# Reviewing a minibinder against a DUF374 domain-containing protein

A phenylalanine on a helix marked the binding site of this target, a DUF374 domain-containing protein from Desulfovibrionaceae. Its aromatic ring lay among valine and leucine side chains, with charged residues around them. The starting binder, a helical protein of 63 residues, met this surface mainly with its second helix. Nothing was tested in the laboratory: all structures and effects on binding were computed predictions.

Target sequence: MPLPIPLISSTLYHLYKVWCRTLRFEEIGREKLDELWDAGTPMVTCLWHDELFPLMHVRRNLQIIAVVSQSSDGEILAQVLEKLGLLTSRGSSSRGGVKALLRVARTMKKSHYLGCITVDGPRGPRHVAKEGAVFLAHRSNAKMVPIRIGMSNSYVFQKAWDKFQVPLPFSKIKIVFGEPYDLAEGELGNEYLENERLRLEDKLKALL

Starting binder sequence: SIEEQAEKALEFMAEEGMSKVDWKAANKILADEYRDMGTPESIRMAQAILDNADAILEVIDRQ

In silico complex, binder last:
């Protein structure tokens, strides 16, 4: 008999909280993000999909809205994130990714929420930044904030497209916040999108 | 019909505050989602999305 999704999500939420309390965190460069947050500046944080596990530590004092894929695994993830205090935005089908981005942009305009997106998701290729983050930040008049997360010891799902990392208990987690930056001025044409996604990708790669 | 689709596209763009360039970018991102699935069917759908978006913009521009 399969477990109900709400029970699965509640169990994972509690396990996640306990797991994260065993981790030792070091943050580098968070001060500028906190300054901009306190000033009400719209921001989109940009991460690689495989580094997402410690997201709760990034959240701490922030209100975050995250883009989550439309799947049964995504529903469980969305419920866990919501229990952790994040708002999620999901598409209605495999075709729903753009609607999810538009909902994030609307939420950021109405309320002080930090947008959060894994820029190589949901299907990769691994560590290739896609145009969705640029679209979201452009729509929101938001600064881009690249974030990298290093784990001293982790289990790696080698067969997953992203080689997702789960840090072992009691390991060290290094969270590096990149300098917040503005997109170039311009319209969302093909060349603009390509240039800005490559700029984001280069910044993510350079942080670690 | 393409004209009905163009009317709906204009309504959507008005609701979302999107320019034609923004709307075209949104359709490119959607098409890329399909292309990334990697099947011949999803690649054909990606191209169909782009072709339909161009056709819609041609109808809109004729007004």
């Amino acid at each position: 008999m399969p477990l109900p999704i709400p029970l699965i999500s509640s169990t994972l939420y509690h396990l996640y909280k306990v797991w994260c309390r065993t981790l030792r965190f070091e943050e580098i460069g968070r001060e500028k993000l906190d300054e901009l947050w306190d000033a009400g500046t719209p921001m989109v944080t940009c991460l690689w999909h495989d580094e997402l596990f410690p997201l709760m530590h990034v959240r701490r004092n922030l209100q975050i809205i995250a883009v989550v894929s439309q799947s049964s695994d995504g529903e469980i993830l969305a419920q866990v994130l919501e229990k952790l205090g994040l708002l999620t935005s999901r598409g209605s089908s495999s075709r729903g990714g753009v609607k999810a981005l538009l909902r994030v942009a609307r939420t950021m305009k109405k309320s002080h929420y930090l947008g959060c997106i894994t820029v190589d998701g949901p299907r990769g290729p691994r560590h290739v930044a896609k145009e969705g983050a640029v679209f979201l930040a452009h729509r929101s008049n938001a600064k881009m904030v690249p974030i990298r997360i290093g784990m001293s010891n982790s289990y790696v799902f080698q067969k997953a497209w992203d080689k997702f990392q789960v840090p072992l208990p009691f390991s060290k987690i290094k969270i590096v916040f990149g300098e917040p930056y503005d997109l170039a001025e311009g319209e969302l044409g093909n060349e603009y999108l390509e240039n800005e996604r490559l700029r984001l990708e280069d910044k993510l790669k350079a942080l670690l | 019909s393409i004209e009905e689709q163009a009317e709906k596209a204009l309504e959507f763009m008005a609701e979302e505050g999107m320019s034609k360039v923004d709307w075209k970018a949104a359709n490119k991102i959607l098409a890329d989602e399909y292309r990334d699935m990697g099947t011949p069917e999803s690649i054909r759908m990606a191209q169909a999305i782009l072709d339909n978006a161009d056709a819609i913009l041609e109808v809109i521009d004729r007004q």

Each variant was compared with the baseline, the best design up to that point. Mutated positions always refer to the binder.

## 1. Positions 21, 32 and 36

The first variant changed V to R at position 21, D to H at position 32 and D to W at position 36, all in helix 2. It was predicted to bind far more weakly and was dropped. V21 had rested against target E187 and L188, D32 had sat near the like-charged target E131, and D36 had formed a salt bridge with target K130. Lost packing and charge pairing may have outweighed any relief of repulsion, but the variant had no reliable placement on the target.

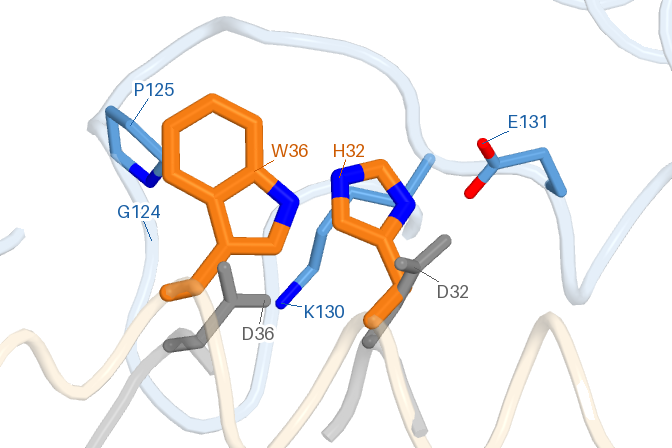
D to W at position 36 and D to H at position 32, with old side chains gray, new ones orange, and target G124, P125, K130 and E131 blue. Here and below, any dashes link polar atoms that lie close in one sampled model; the text counts only contacts that most of the models share.

## 2. Position 36

On its own, D to K at position 36 was expected to reduce affinity sharply, so the baseline stood. No dependable complex emerged. The charge reversal probably replaced the attraction to target K130 with repulsion between two lysines.

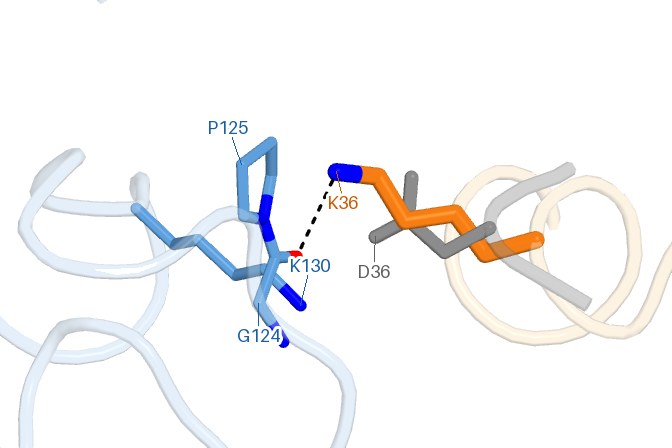
D to K at position 36, beside target G124, P125 and K130.

## 3. Positions 21, 25 and 30

Changing V to E at position 21, A to V at position 25 and L to V at position 30 was predicted to weaken binding greatly, and none was kept. A25 had fitted against target F135 and L188, and L30 against target R95. Although the new contacts were uncertain, a branched valine could have crowded the space at 25, and E21 could have repelled target E187.

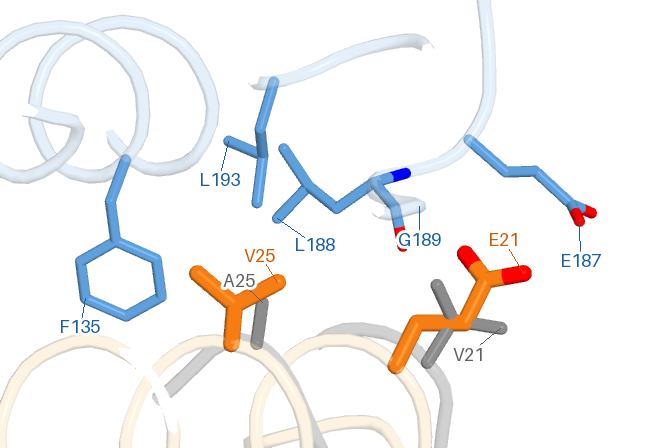
A to V at position 25 and V to E at position 21, near target F135, E187 and L188.

## 4. Position 33

The single mutation E to K at position 33 was expected to hurt badly and was set aside. The glutamate had accepted a hydrogen bond from the backbone of target G97, which a lysine side chain cannot do. Positive charge may also have been unwelcome near target R95 and R123, though the binder's placement was too doubtful to confirm this.

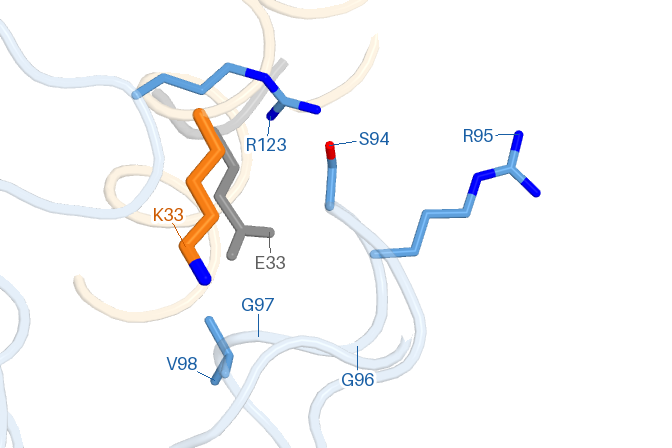
E to K at position 33, with target S94 through V98 and R123.

## 5. Positions 28, 34 and 36

This variant combined K to Y at position 28, Y to W at position 34 and D to N at position 36. The set was predicted to diminish binding severely, leaving the baseline unchanged. K28 had paired with target E131 and touched target N190, while Y34 had no lasting contact. Neutral residues at 28 and 36 could not preserve the salt bridges to target E131 and K130, a plausible reason why no clear binding mode was found.

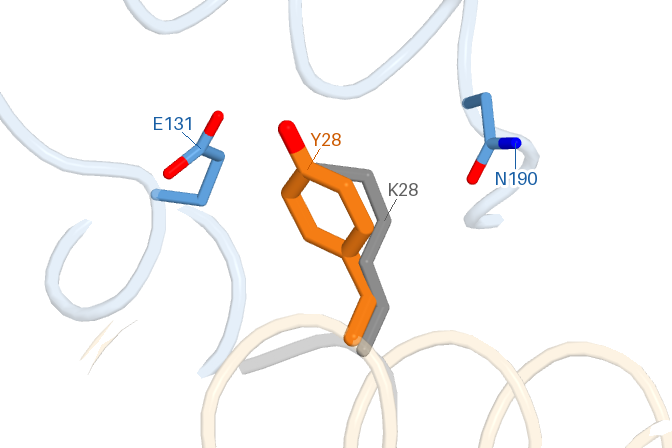
K to Y at position 28, beside target E131 and N190.

## 6. Positions 12, 26 and 33

With F to A at position 12, A to L at position 26 and E to Y at position 33, the binder was predicted to bind much more weakly, and the variant was discarded. F12, in helix 1, had leaned on target L102, A26 had met target F135, and E33 had hydrogen-bonded to target G97. A bulky tyrosine might have fitted poorly there, but the unresolved interface left the cause open.

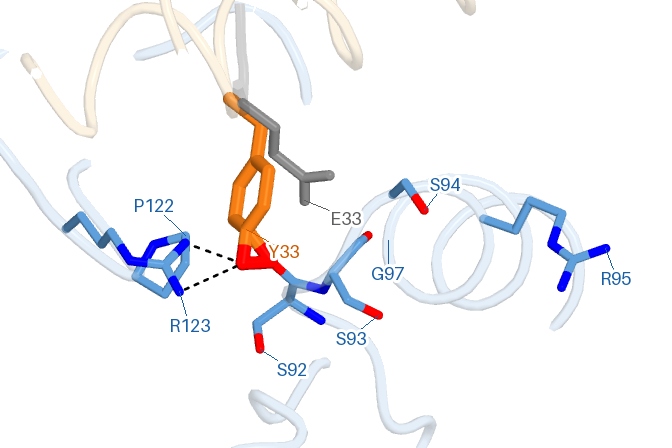
E to Y at position 33, near target S93, R95, G97 and R123.

## 7. Positions 22, 32 and 33

Together, D to V at position 22, D to H at position 32 and E to L at position 33 were expected to reduce affinity greatly. The starting design remained the baseline. The mutations removed acids that had formed a salt bridge with target R139 (D22) and a hydrogen bond with target G97 (E33). Hydrocarbon side chains could supply neither, which may explain why the new pose was unreliable.

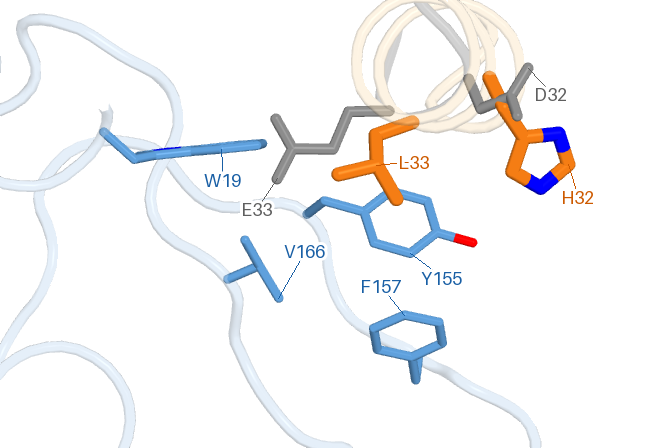
E to L at position 33 and D to H at position 32, with the old binder overlaid on the new pose near target W19, Y155, F157 and V166.

## 8. Position 52

In helix 3, N to Q at position 52 was predicted to strengthen binding, and this variant became the baseline. Neither amide made sustained contact with the target, so the contacts did not explain the gain. Glutamine generally suits helices better than asparagine and may have steadied the fold.

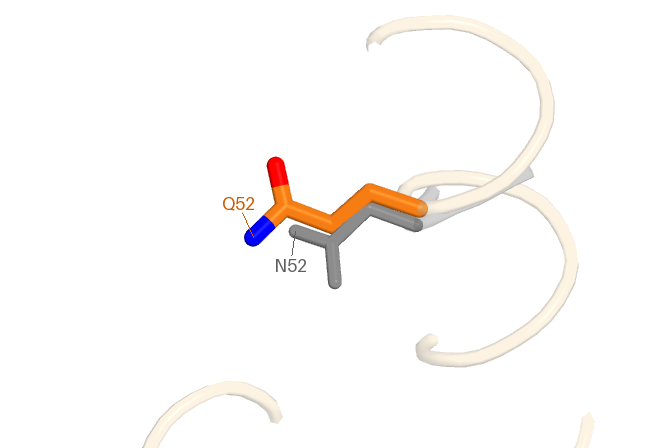
N to Q at position 52, with no target residue close enough to be shown.

## 9. Positions 26, 37 and 49

Changing A to M at position 26, M to K at position 37 and I to T at position 49 was expected to enhance affinity, and all three were carried forward. M26 met target V98 and F135, as the baseline's alanine had, perhaps filling the space more fully. K37 kept the contact with target R123 and added a hydrogen bond to the backbone of target S93. Position 49, in helix 3, stayed off the interface.

Elsewhere, binder M18 and E33 gained packing against target R139 and G97, respectively, while binder F12 and E16 lost theirs against target L102. No single mutation could be credited.

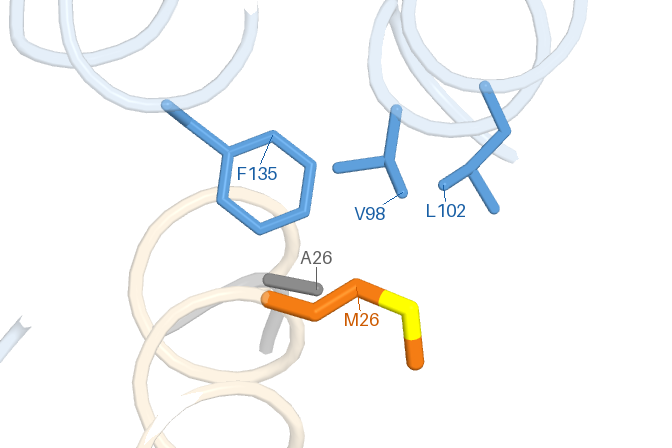
A to M at position 26, among target V98, L102 and F135.

## 10. Positions 16, 21 and 25

The combination of E to F at position 16, V to A at position 21 and A to Y at position 25 was predicted to weaken binding drastically and was not retained. E16, in helix 1, had formed a salt bridge with target R106 and a backbone hydrogen bond with target R139. V21 and A25 had both touched target L188. The new arrangement was uncertain, but a lost charge pair, thinner packing at 21 and crowding at 25 were all possible causes.

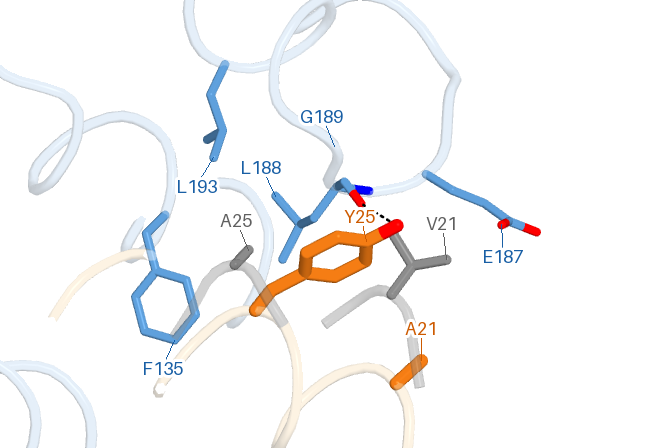
A to Y at position 25 and V to A at position 21, near target F135, E187 and L188.

## 11. Positions 29 and 30

With I to L at position 29 and L to I at position 30, the binder was predicted to bind more tightly, and both mutations joined the baseline. L29 kept the contacts with target V98, E131 and F135 and also reached target G132. I30 held on to target R95 and added target V98.

Binder M18 and A25 picked up target L102 and F135, respectively. Binder E33 lost its packing against target G97, and binder Y34 lost a hydrogen bond to the backbone of target S94. Since leucine and isoleucine differ only in branching, the gain probably came from a closer match in shape.

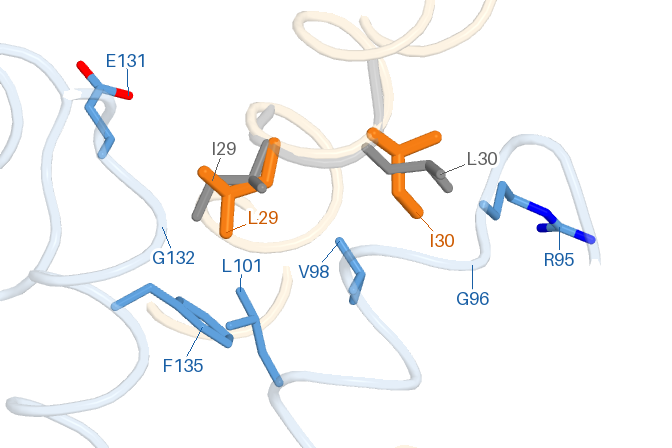
I to L at position 29 and L to I at position 30, with target R95, V98, E131, G132 and F135.

## 12. Positions 22, 30 and 34

Mutating D to L at position 22, I to D at position 30 and Y to R at position 34 was expected to hurt severely, so the baseline held. D22 had paired with target R139, I30 had lain against target R95 and V98, and Y34 had still touched and hydrogen-bonded to target S94. No trustworthy complex was obtained. Losing the salt bridge and placing an acid beside a valine were both plausible costs.

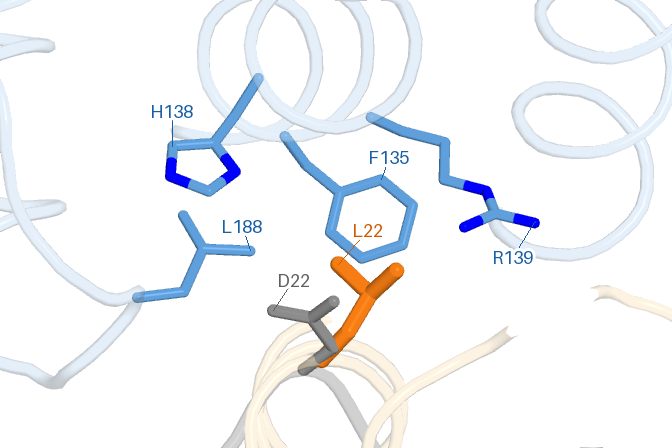
D to L at position 22, near target F135, H138, R139 and L188.

## 13. Positions 26, 33 and 43

This variant carried M to A at position 26, E to A at position 33 and I to L at position 43. Predicted binding was about the same, and the baseline was kept. A26 retained target F135 but lost target V98, while position 43, in helix 3, stayed off the interface. Binder D36 gained contact with target R123, and binder M18 lost target L102 and R139.

By now E33 only grazed target S94 through V98 and R123, and A33 just brushed that arginine. The glutamate therefore seemed dispensable in this baseline, although the mutations could have offset one another.

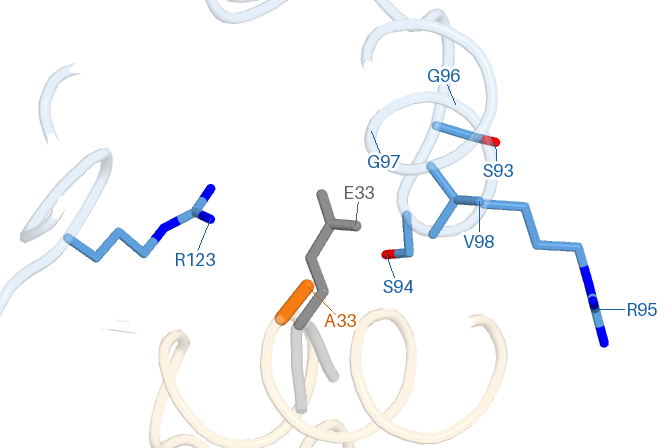
E to A at position 33, beside target S93 through V98 and R123.

## 14. Positions 12, 21 and 25

Introducing F to Y at position 12, V to R at position 21 and A to E at position 25 was predicted to diminish binding greatly, and none was adopted. F12 had only skimmed target L102, whereas V21 and A25 together had covered target F135, E187 and L188. Longer, charged side chains probably suited this largely nonpolar patch poorly, though their contacts could not be established.

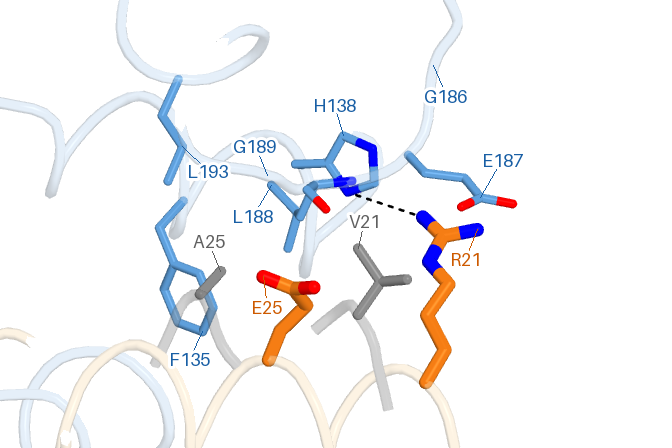
A to E at position 25 and V to R at position 21, near target F135, H138, E187 and L188.

## 15. Position 29

By itself, L to Q at position 29 was expected to reduce affinity steeply, so leucine stayed. It had nestled among target V98, E131, G132 and F135, while the glutamine variant found no convincing fit. A polar amide was probably costly to bury where both isoleucine and leucine had packed.

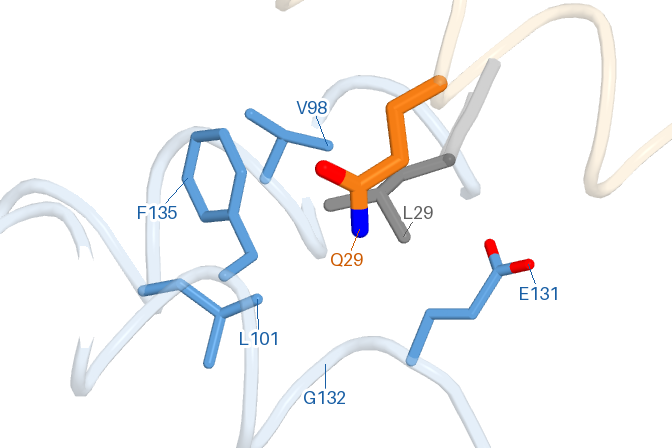
L to Q at position 29, among target V98, L101, E131, G132 and F135.

## The final design

The best design was variant 11, predicted to bind far more tightly than the start, with a confidently modelled interface. It carried M26, L29, I30, K37, T49 and Q52.

Final binder sequence: SIEEQAEKALEFMAEEGMSKVDWKAMNKLIADEYRDKGTPESIRMAQATLDQADAILEVIDRQ

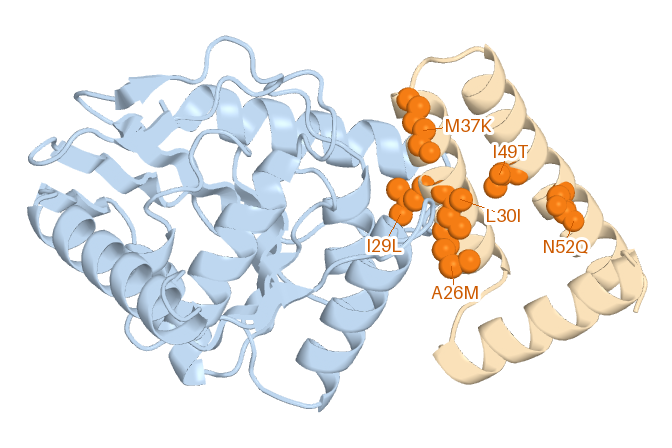
The final complex, with the target pale blue, the binder pale orange and side chains that differ from the start as orange spheres.

## What this target wants from a binder

The predictions favored a nonpolar face on helix 2 covering target V98, F135 and L188. That meant leucine at 29, isoleucine at 30, methionine or alanine at 26, a small alanine at 25 and valine at 21. Around this face, they favored complementary charges: binder E16, D22, K28 and D36 opposite target R106, R139, E131 and K130, respectively. Binder M18, Y34 and K37 added contacts at the edges.

The clearest things to avoid, each isolated by a single mutation, were glutamine at 29 and lysine at 33 or 36. The predictions also disfavored enlarging position 25, charging position 21 or 30, and removing the charges at 16, 22 or 28, although that evidence came only from combined mutations.